Fitting a nanobody to the strands of a DUF5753 domain-containing protein

The site on this DUF5753 domain-containing protein poses a problem of mixed chemistry. Tryptophan, methionine and isoleucine lie among threonines, a histidine and charged residues, so a binder that covers the nonpolar groups also displaces water from polar ones. The binder here is a nanobody, and every structure and binding effect described is computed rather than measured.

Target sequence: MNTWATWTTQGVLAGHGGVRTVEVGVITGDLTLHTMWIDGEARLTVQYSGALDWFTVEGSPVPAADEATAREVHQRMVEAVKTGGGATAPAQG

Starting nanobody: EVKLVESGGGLVQPGGSLRLSCAASGFTSSIIAMAWYRQTPGKQRDLVADIFIFGYTRYGDSVKGRFTISRDNTKNTVYLQMNSLKPEDTAVYYCTAREIVGDGTNPDNASWGQGTQVTVSS

The predicted pose of the binder on its target:
């Protein structure tokens, strides 16, 4: 089994200007953020909380050499979404 | 209760093709990944192919270029198109699905199907 890790944060209230996604542009409101670390990358997706569709955060995937880096990327993404302003995937920390 | 139902296995001649299907139902949250594993007698289960909700795929080295995994998100169904089949592809093929729940490293949150036999012989 290849090593991988995930983090999900529900109930993230996006700031004004929301988060940029590849599939549908900017989304805002009550969002759920998911990060998967696999094969040296952190992949960030977001949904309207409770919906079925997931969207790719612009700038995903982000290089992450280890799980700790990817966890930090997830936390930075959560804070970026709260700030809004068309948030995108944070740079590698 | 999450249920995975595989279909499409059978007997095929070398060089032939099969398409496996796996339908997932009963989940209470998003399915972030579906995969196919295979097992031959006396060996551990091997990853054949993964597909993730965001479109990322992985293939085992022995099947690259011959097998294609795809997913129909509207039905939570995953497919494995198997071309140029060889006798060494003979195995029980298991479908798996992972829901979005469970934080951390490699959470053991996969649901497994019962398996479908694929036999490649003359």
């Amino acid at each position: 089994m290849n090593t991988w890790a995930t983090w999900t944060t529900q109930g993230v209230l996006a700031g004004h200007g929301g988060v940029r996604t590849v599939e549908v542009g900017v989304i805002t409101g009550d969002l759920t953020l998911h990060t998967m670390w696999i094969d040296g990358e952190a992949r960030l997706t977001v949904q309207y909380s409770g919906a079925l569709d997931w969207f790719t955060v612009e700038g995903s995937p982000v290089p992450a050499a280890d799980e700790a880096t990817a966890r930090e990327v997830h936390q930075r993404m959560v804070e970026a979404v709260k700030t809004g302003g068309g948030a995108t995937a944070p740079a590698q920390g | 209760e999450v249920k995975l139902v595989e279909s499409g296995g059978g007997l095929v001649q070398p060089g032939g093709s099969l398409r496996l299907s796996c339908a997932a139902s009963g989940f209470t949250s998003s399915i972030i990944a579906m995969a196919w594993y295979r097992q031959t007698p006396g060996k551990q289960r091997d990853l054949v192919a993964d597909i993730f909700i965001f479109g990322y795929t992985r293939y085992g080295d022995s099947v690259k270029g011959r097998f294609t995994i795809s997913r129909d998100n509207t039905k939570n169904t995953v497919y494995l198109q198997m071309n140029s089949l060889k006798p060494e592809d003979t195995a029980v093929y298991y479908c798996t699905a992972r829901e979005i729940v469970g934080d951390g490293t490699n959470p053991d949150n996969a649901s497994w199907g019962q398996g479908t036999q694929v036999t490649v012989s003359s």

Residues are numbered sequentially along each chain, not by an antibody scheme. Each round alters the parent, meaning the best design so far, in its binding loops, CDR1 to CDR3.

Round 1 changes glycine 104 to arginine in CDR3. Once this replacement is introduced, the predicted interaction strengthens greatly. Glycine makes a backbone hydrogen bond with target Thr6, whereas arginine lies against target Trp7 and forms a salt bridge with Glu67 on a target helix. Placing a side chain on this patch probably explains the gain, although contacts also shift elsewhere. The variant becomes the parent.

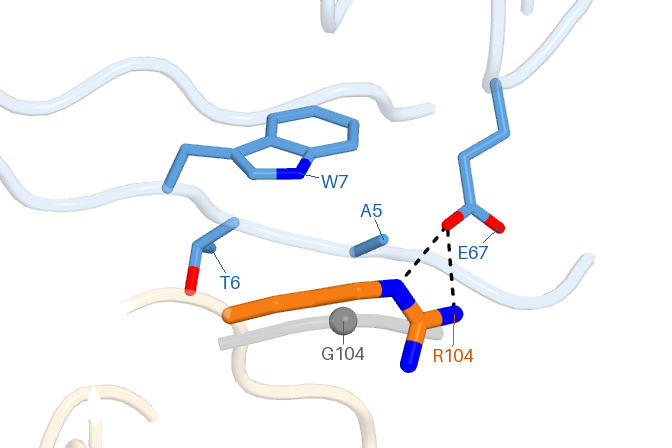
Glycine 104 to arginine, with the old residue gray, the new one orange, and target Ala5, Thr6, Trp7 and Glu67 blue. The close-ups each come from a single predicted structure, whose polar contacts are dashed; only those that persist from model to model count as bonds in the text.

In round 2, the variant with phenylalanine 54 changed to asparagine in CDR2 is predicted to bind less well than the parent. The phenyl ring touches target His34, Thr45 and Trp54, but asparagine keeps only Thr45. A small polar amide seems a poor substitute for a ring among aromatic neighbors.

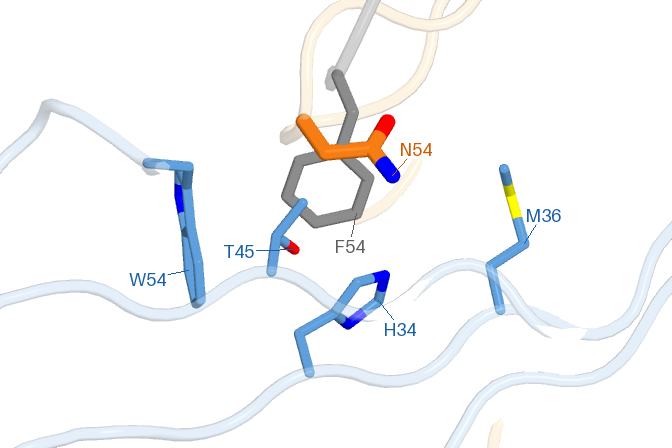
Phenylalanine 54 to asparagine, with target His34, Met36, Thr45 and Trp54.

Round 3, arginine 58 to tyrosine in CDR2, is a large predicted regression. Arginine rests against target Met1 and Ile38, hydrogen-bonds to the Asn2 backbone and pairs with Asp39. The tyrosine variant cannot be placed reliably on the target, so its contacts offer no explanation.

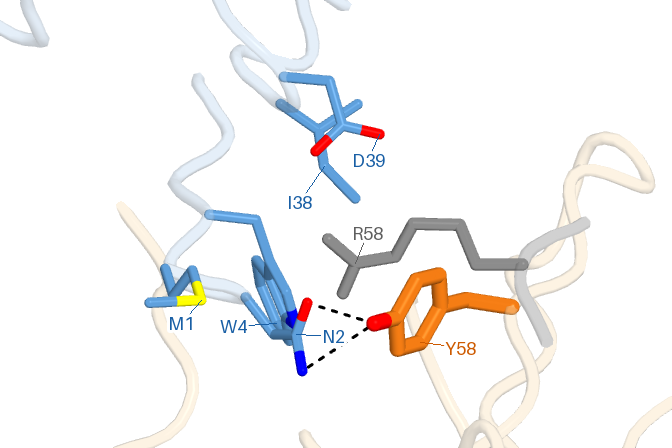
Arginine 58 to tyrosine, with target Met1, Asn2, Ile38 and Asp39.

For round 4, alanine 33 to arginine in CDR1, the computation gives much weaker binding. Both residues touch target Trp4, and binder Ile32 even gains a contact with target Thr6. The contacts do not explain the loss, though a long charged chain may be costly where a methyl group fits.

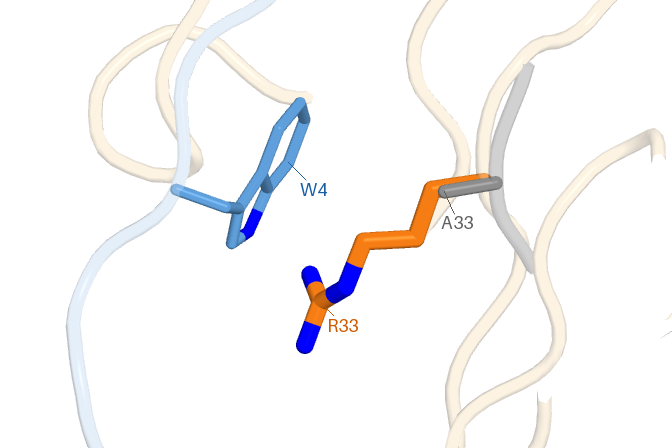
Alanine 33 to arginine, beside target Trp4.

Once round 5 changes tyrosine 56 to proline in CDR2, the modelled interaction weakens. Tyrosine spans target Met36, Ile38 and Arg43 and hydrogen-bonds to Asp39, while proline reaches only Ile38. The lost coverage is a likely cause, and proline may also constrain the loop unfavorably.

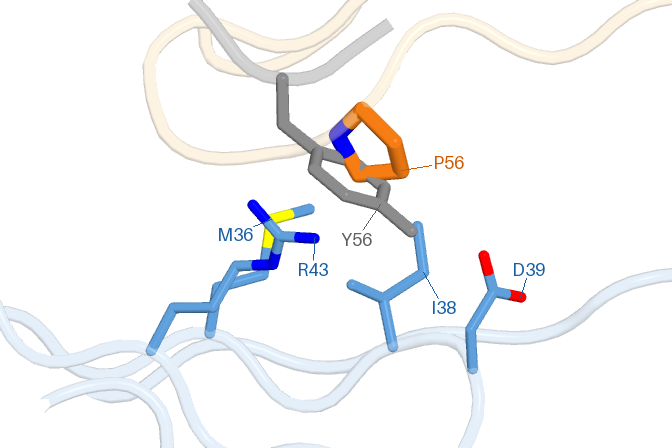
Tyrosine 56 to proline, with target Met36, Ile38, Asp39 and Arg43.

Round 6 combines isoleucine 32 to glutamate in CDR1 with arginine 98 to valine in CDR3. In the prediction, this variant looks like a better binder than the parent. Glutamate keeps isoleucine's contacts with target Trp4 and His34, reaches Thr6, and forms hydrogen bonds to Thr6 and His34, whose side chains can both donate to a carboxylate. Valine touches target Trp4 as arginine does, with less bulk and no charge. Neither replacement is tested alone, so the credit cannot be divided. Both are carried forward.

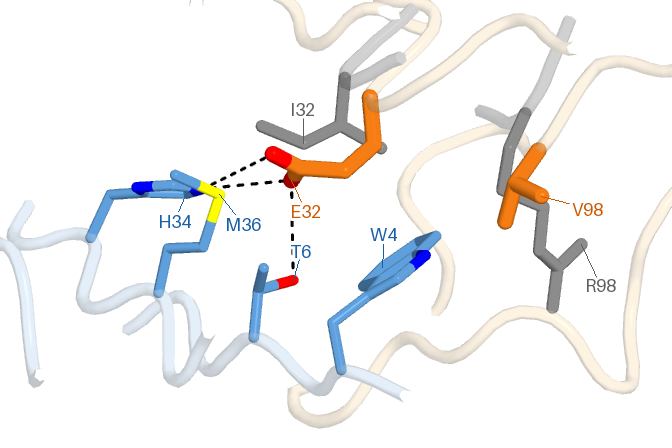
Isoleucine 32 to glutamate and arginine 98 to valine, with target Trp4, Thr6, His34 and Met36.

Round 7, arginine 58 to isoleucine, is a predicted improvement on the parent. The binder gives up its salt bridge to target Asp39 and its hydrogen bond to the Asn2 backbone, and isoleucine settles against target Asn2 and Ile38. Nearby contacts rearrange, with some lost while binder Ile53 gains target Trp54 and binder Phe54 gains target Met36. A compact nonpolar fit may be worth more here than an ion pair, which must compete with water. Isoleucine joins the parent.

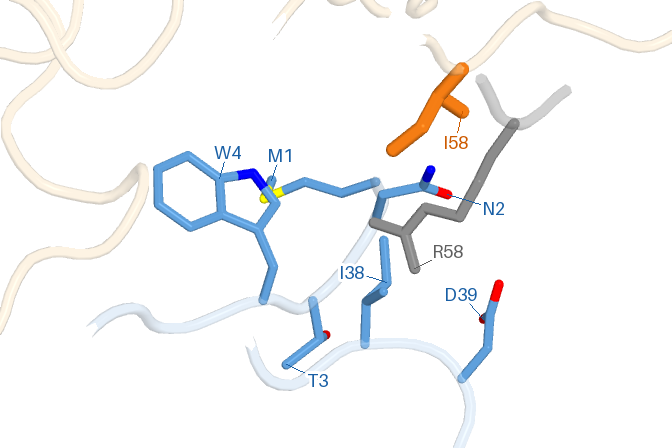
Arginine 58 to isoleucine, with target Met1, Asn2, Ile38 and Asp39.

For round 8, phenylalanine 54 to proline, computed binding is much weaker. Proline still touches target His34, Thr45 and Trp54, losing only Met36. That seems too little to explain so large a drop, and the missing aromatic surface or a strained backbone may contribute.

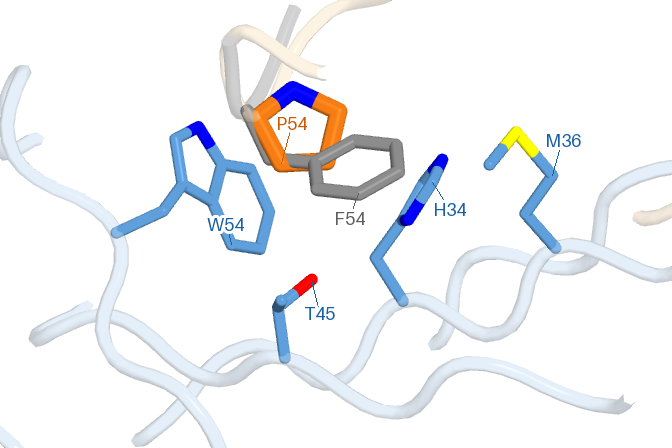
Phenylalanine 54 to proline, with target His34, Met36, Thr45 and Trp54.

Once round 9 changes glutamate 32 to arginine, the predicted interaction weakens sharply. The model finds no dependable arrangement for this complex. Arginine is longer, opposite in charge and a hydrogen-bond donor, so it plausibly cannot take glutamate's place between target Thr6 and His34.

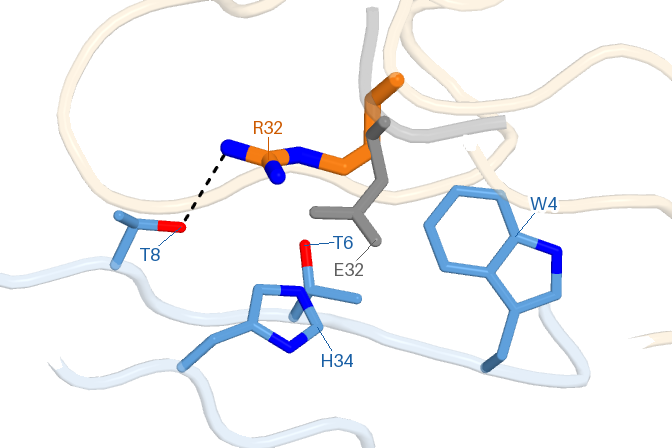
Glutamate 32 to arginine, with target Trp4, Thr6, Thr8 and His34.

In round 10, the isoleucine 58 to leucine variant looks neither better nor worse than the parent in the model. Leucine keeps the contact with target Ile38 and loses the one with Asn2. Aliphatic character appears to matter more than the position of the branch. The parent keeps isoleucine.

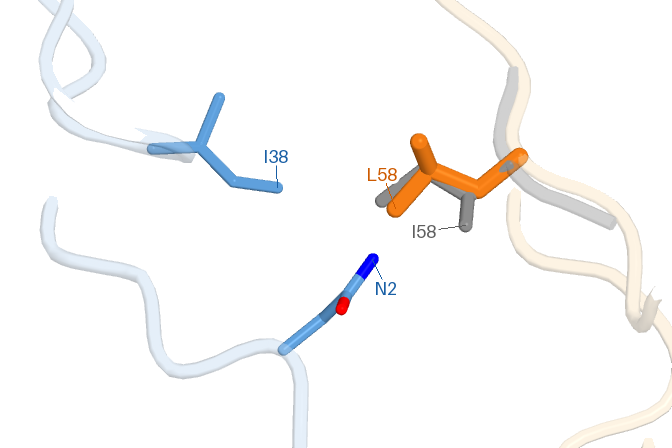
Isoleucine 58 to leucine, with target Asn2 and Ile38.

Round 11, phenylalanine 52 to serine in CDR2, is a large computed regression. The ring bridges target Trp4 and Met36, whereas serine touches only Met36, and binder residues 53, 54 and 58 also lose contacts. A new hydrogen bond from binder Asp50 to target Trp4 does not make up the difference. The ring probably both covers nonpolar surface and supports its loop.

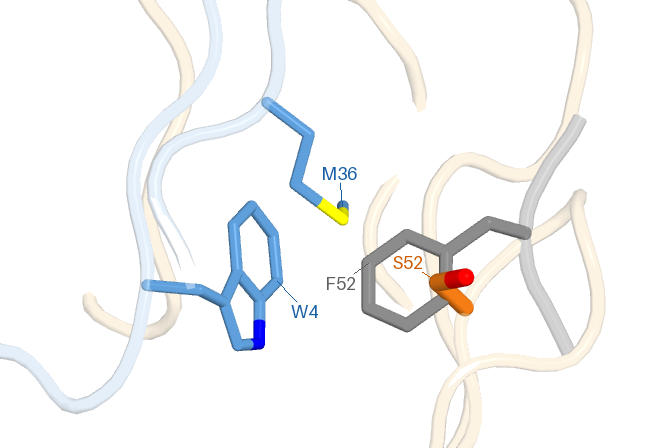
Phenylalanine 52 to serine, with target Trp4 and Met36.

For round 12, arginine 104 to phenylalanine, computed binding is essentially unaltered. The salt bridge disappears, and the ring lies against target Ala5, Trp7 and Glu67. This refines the reading of round 1: a positive charge appears dispensable when another large side chain covers the patch. Arginine stays.

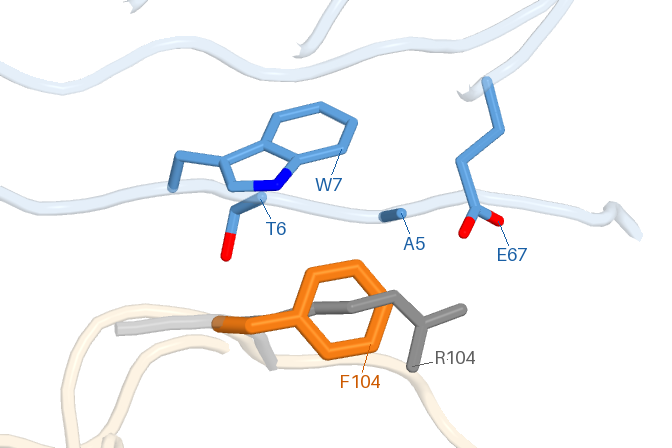
Arginine 104 to phenylalanine, with target Ala5, Thr6, Trp7 and Glu67.

Once round 13 changes threonine 105 to valine in CDR3, the predicted interaction persists at about the same strength. A contact with target Trp4 goes, but the hydrogen bond with target Thr6 remains. That bond joins two backbones, which may be why the side-chain hydroxyl matters little. Threonine is retained.

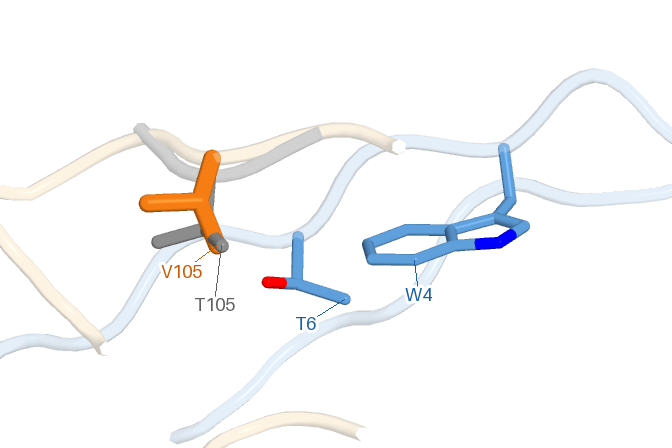
Threonine 105 to valine, with target Trp4 and Thr6.

In round 14, the tyrosine 56 to arginine variant is modelled as a far worse binder than the parent. Tyrosine lies against target Met36 and Arg43. Arginine instead touches target Ile38 and forms a salt bridge with Asp39, but also brings its charge close to Arg43. Repulsion and the loss of ring packing probably outweigh the new ion pair.

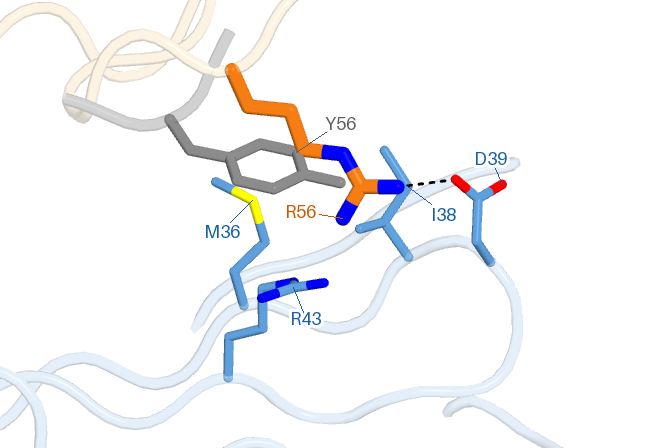
Tyrosine 56 to arginine, with target Met36, Ile38, Asp39 and Arg43.

Round 15, isoleucine 58 to asparagine, is a large step back in predicted binding. Asparagine only grazes target Asn2 and Ile38, where isoleucine sits closely. Since leucine is tolerated and is similar in shape to asparagine, polarity is the likely problem.

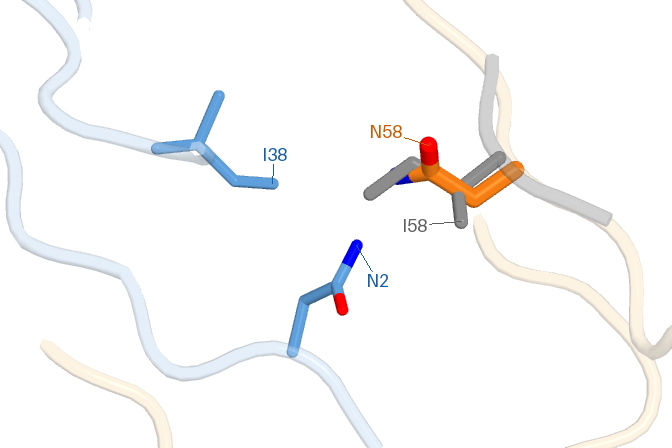
Isoleucine 58 to asparagine, with target Asn2 and Ile38.

Round 16 pairs phenylalanine 52 to leucine with isoleucine 53 to valine, both in CDR2, and the computation gives weaker binding. Leucine preserves the contacts with target Trp4 and Met36, but valine loses target Trp54 and merely brushes His34 and Met36. Binder Phe54 also loses its contacts with those last two residues. The smaller side chains may loosen the loop's fit, though their effects cannot be separated.

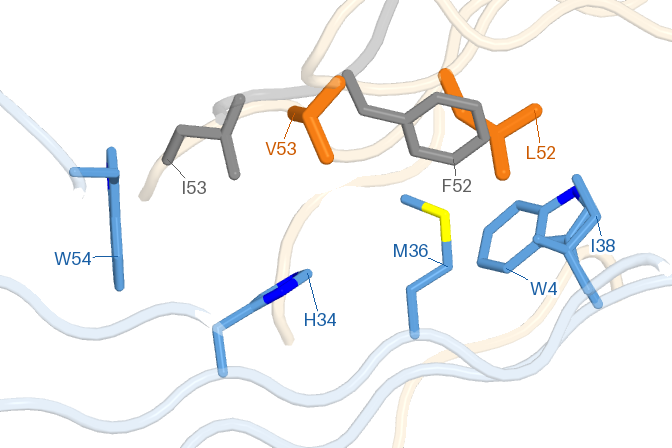
Phenylalanine 52 to leucine and isoleucine 53 to valine, with target Trp4, His34, Met36 and Trp54.

Once round 17 changes arginine 104 to tyrosine, the modelled interaction is about as strong as before. Tyrosine covers target Ala5, Trp7 and Glu67, and a hydrogen bond to Glu67 takes the place of the salt bridge. Arginine, phenylalanine and tyrosine fare alike, which points to their shared contact with target Trp7. The parent is unchanged.

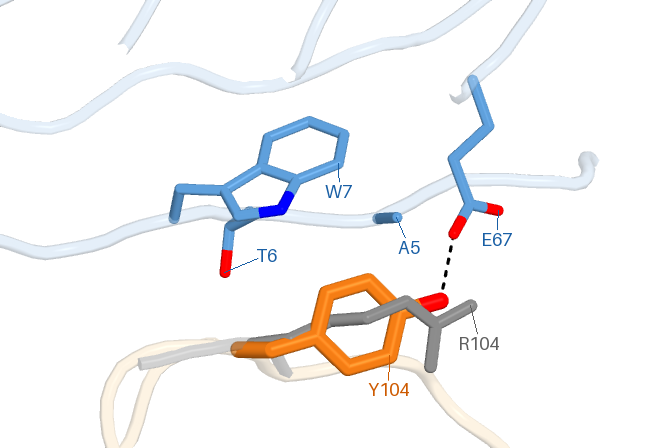
Arginine 104 to tyrosine, with target Ala5, Thr6, Trp7 and Glu67.

The best design in the series is the parent established in round 7. It differs from the start by Glu32, Ile58, Val98 and Arg104, and is predicted to bind far better, with a confidently modelled interface.

Final nanobody: EVKLVESGGGLVQPGGSLRLSCAASGFTSSIEAMAWYRQTPGKQRDLVADIFIFGYTIYGDSVKGRFTISRDNTKNTVYLQMNSLKPEDTAVYYCTAVEIVGDRTNPDNASWGQGTQVTVSS

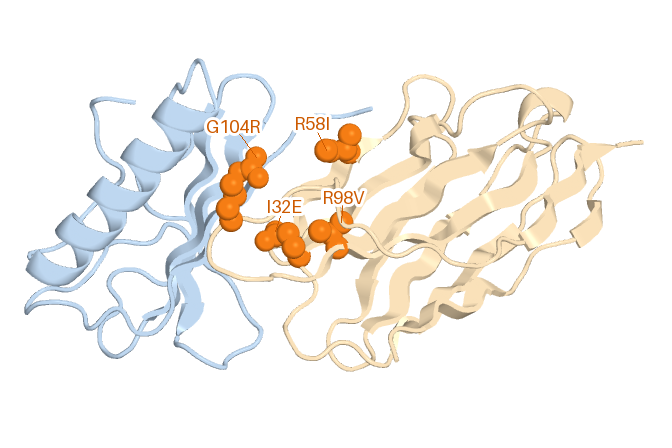
The whole final complex, with the target pale blue, the binder pale orange and the side chains that differ from the start as orange spheres.

The predictions favor a binder whose CDR2 presents a broad, largely nonpolar face. Aromatic rings at binder positions 52, 54 and 56 surround target Met36 and reach Trp4, His34, Trp54 and Arg43. Isoleucine at 53 meets target Trp54, and isoleucine or leucine at 58 suits target Ile38. In CDR1, they favor a small residue at 33 beside target Trp4, and glutamate at 32 bonding to target Thr6 and His34, at least with valine at 98. In CDR3, they favor arginine or an aromatic ring at 104 over target Trp7, flanked by backbone hydrogen bonds from 103 and 105 to the target strand.

The choices to avoid are proline at 54 or 56, small polar residues at 52, 54 or 58, tyrosine at 58, smaller side chains at 52 and 53 together, and arginine at 32, 33 or 56. On this surface, well-fitted packing is a better guide to predicted binding than the presence of a salt bridge.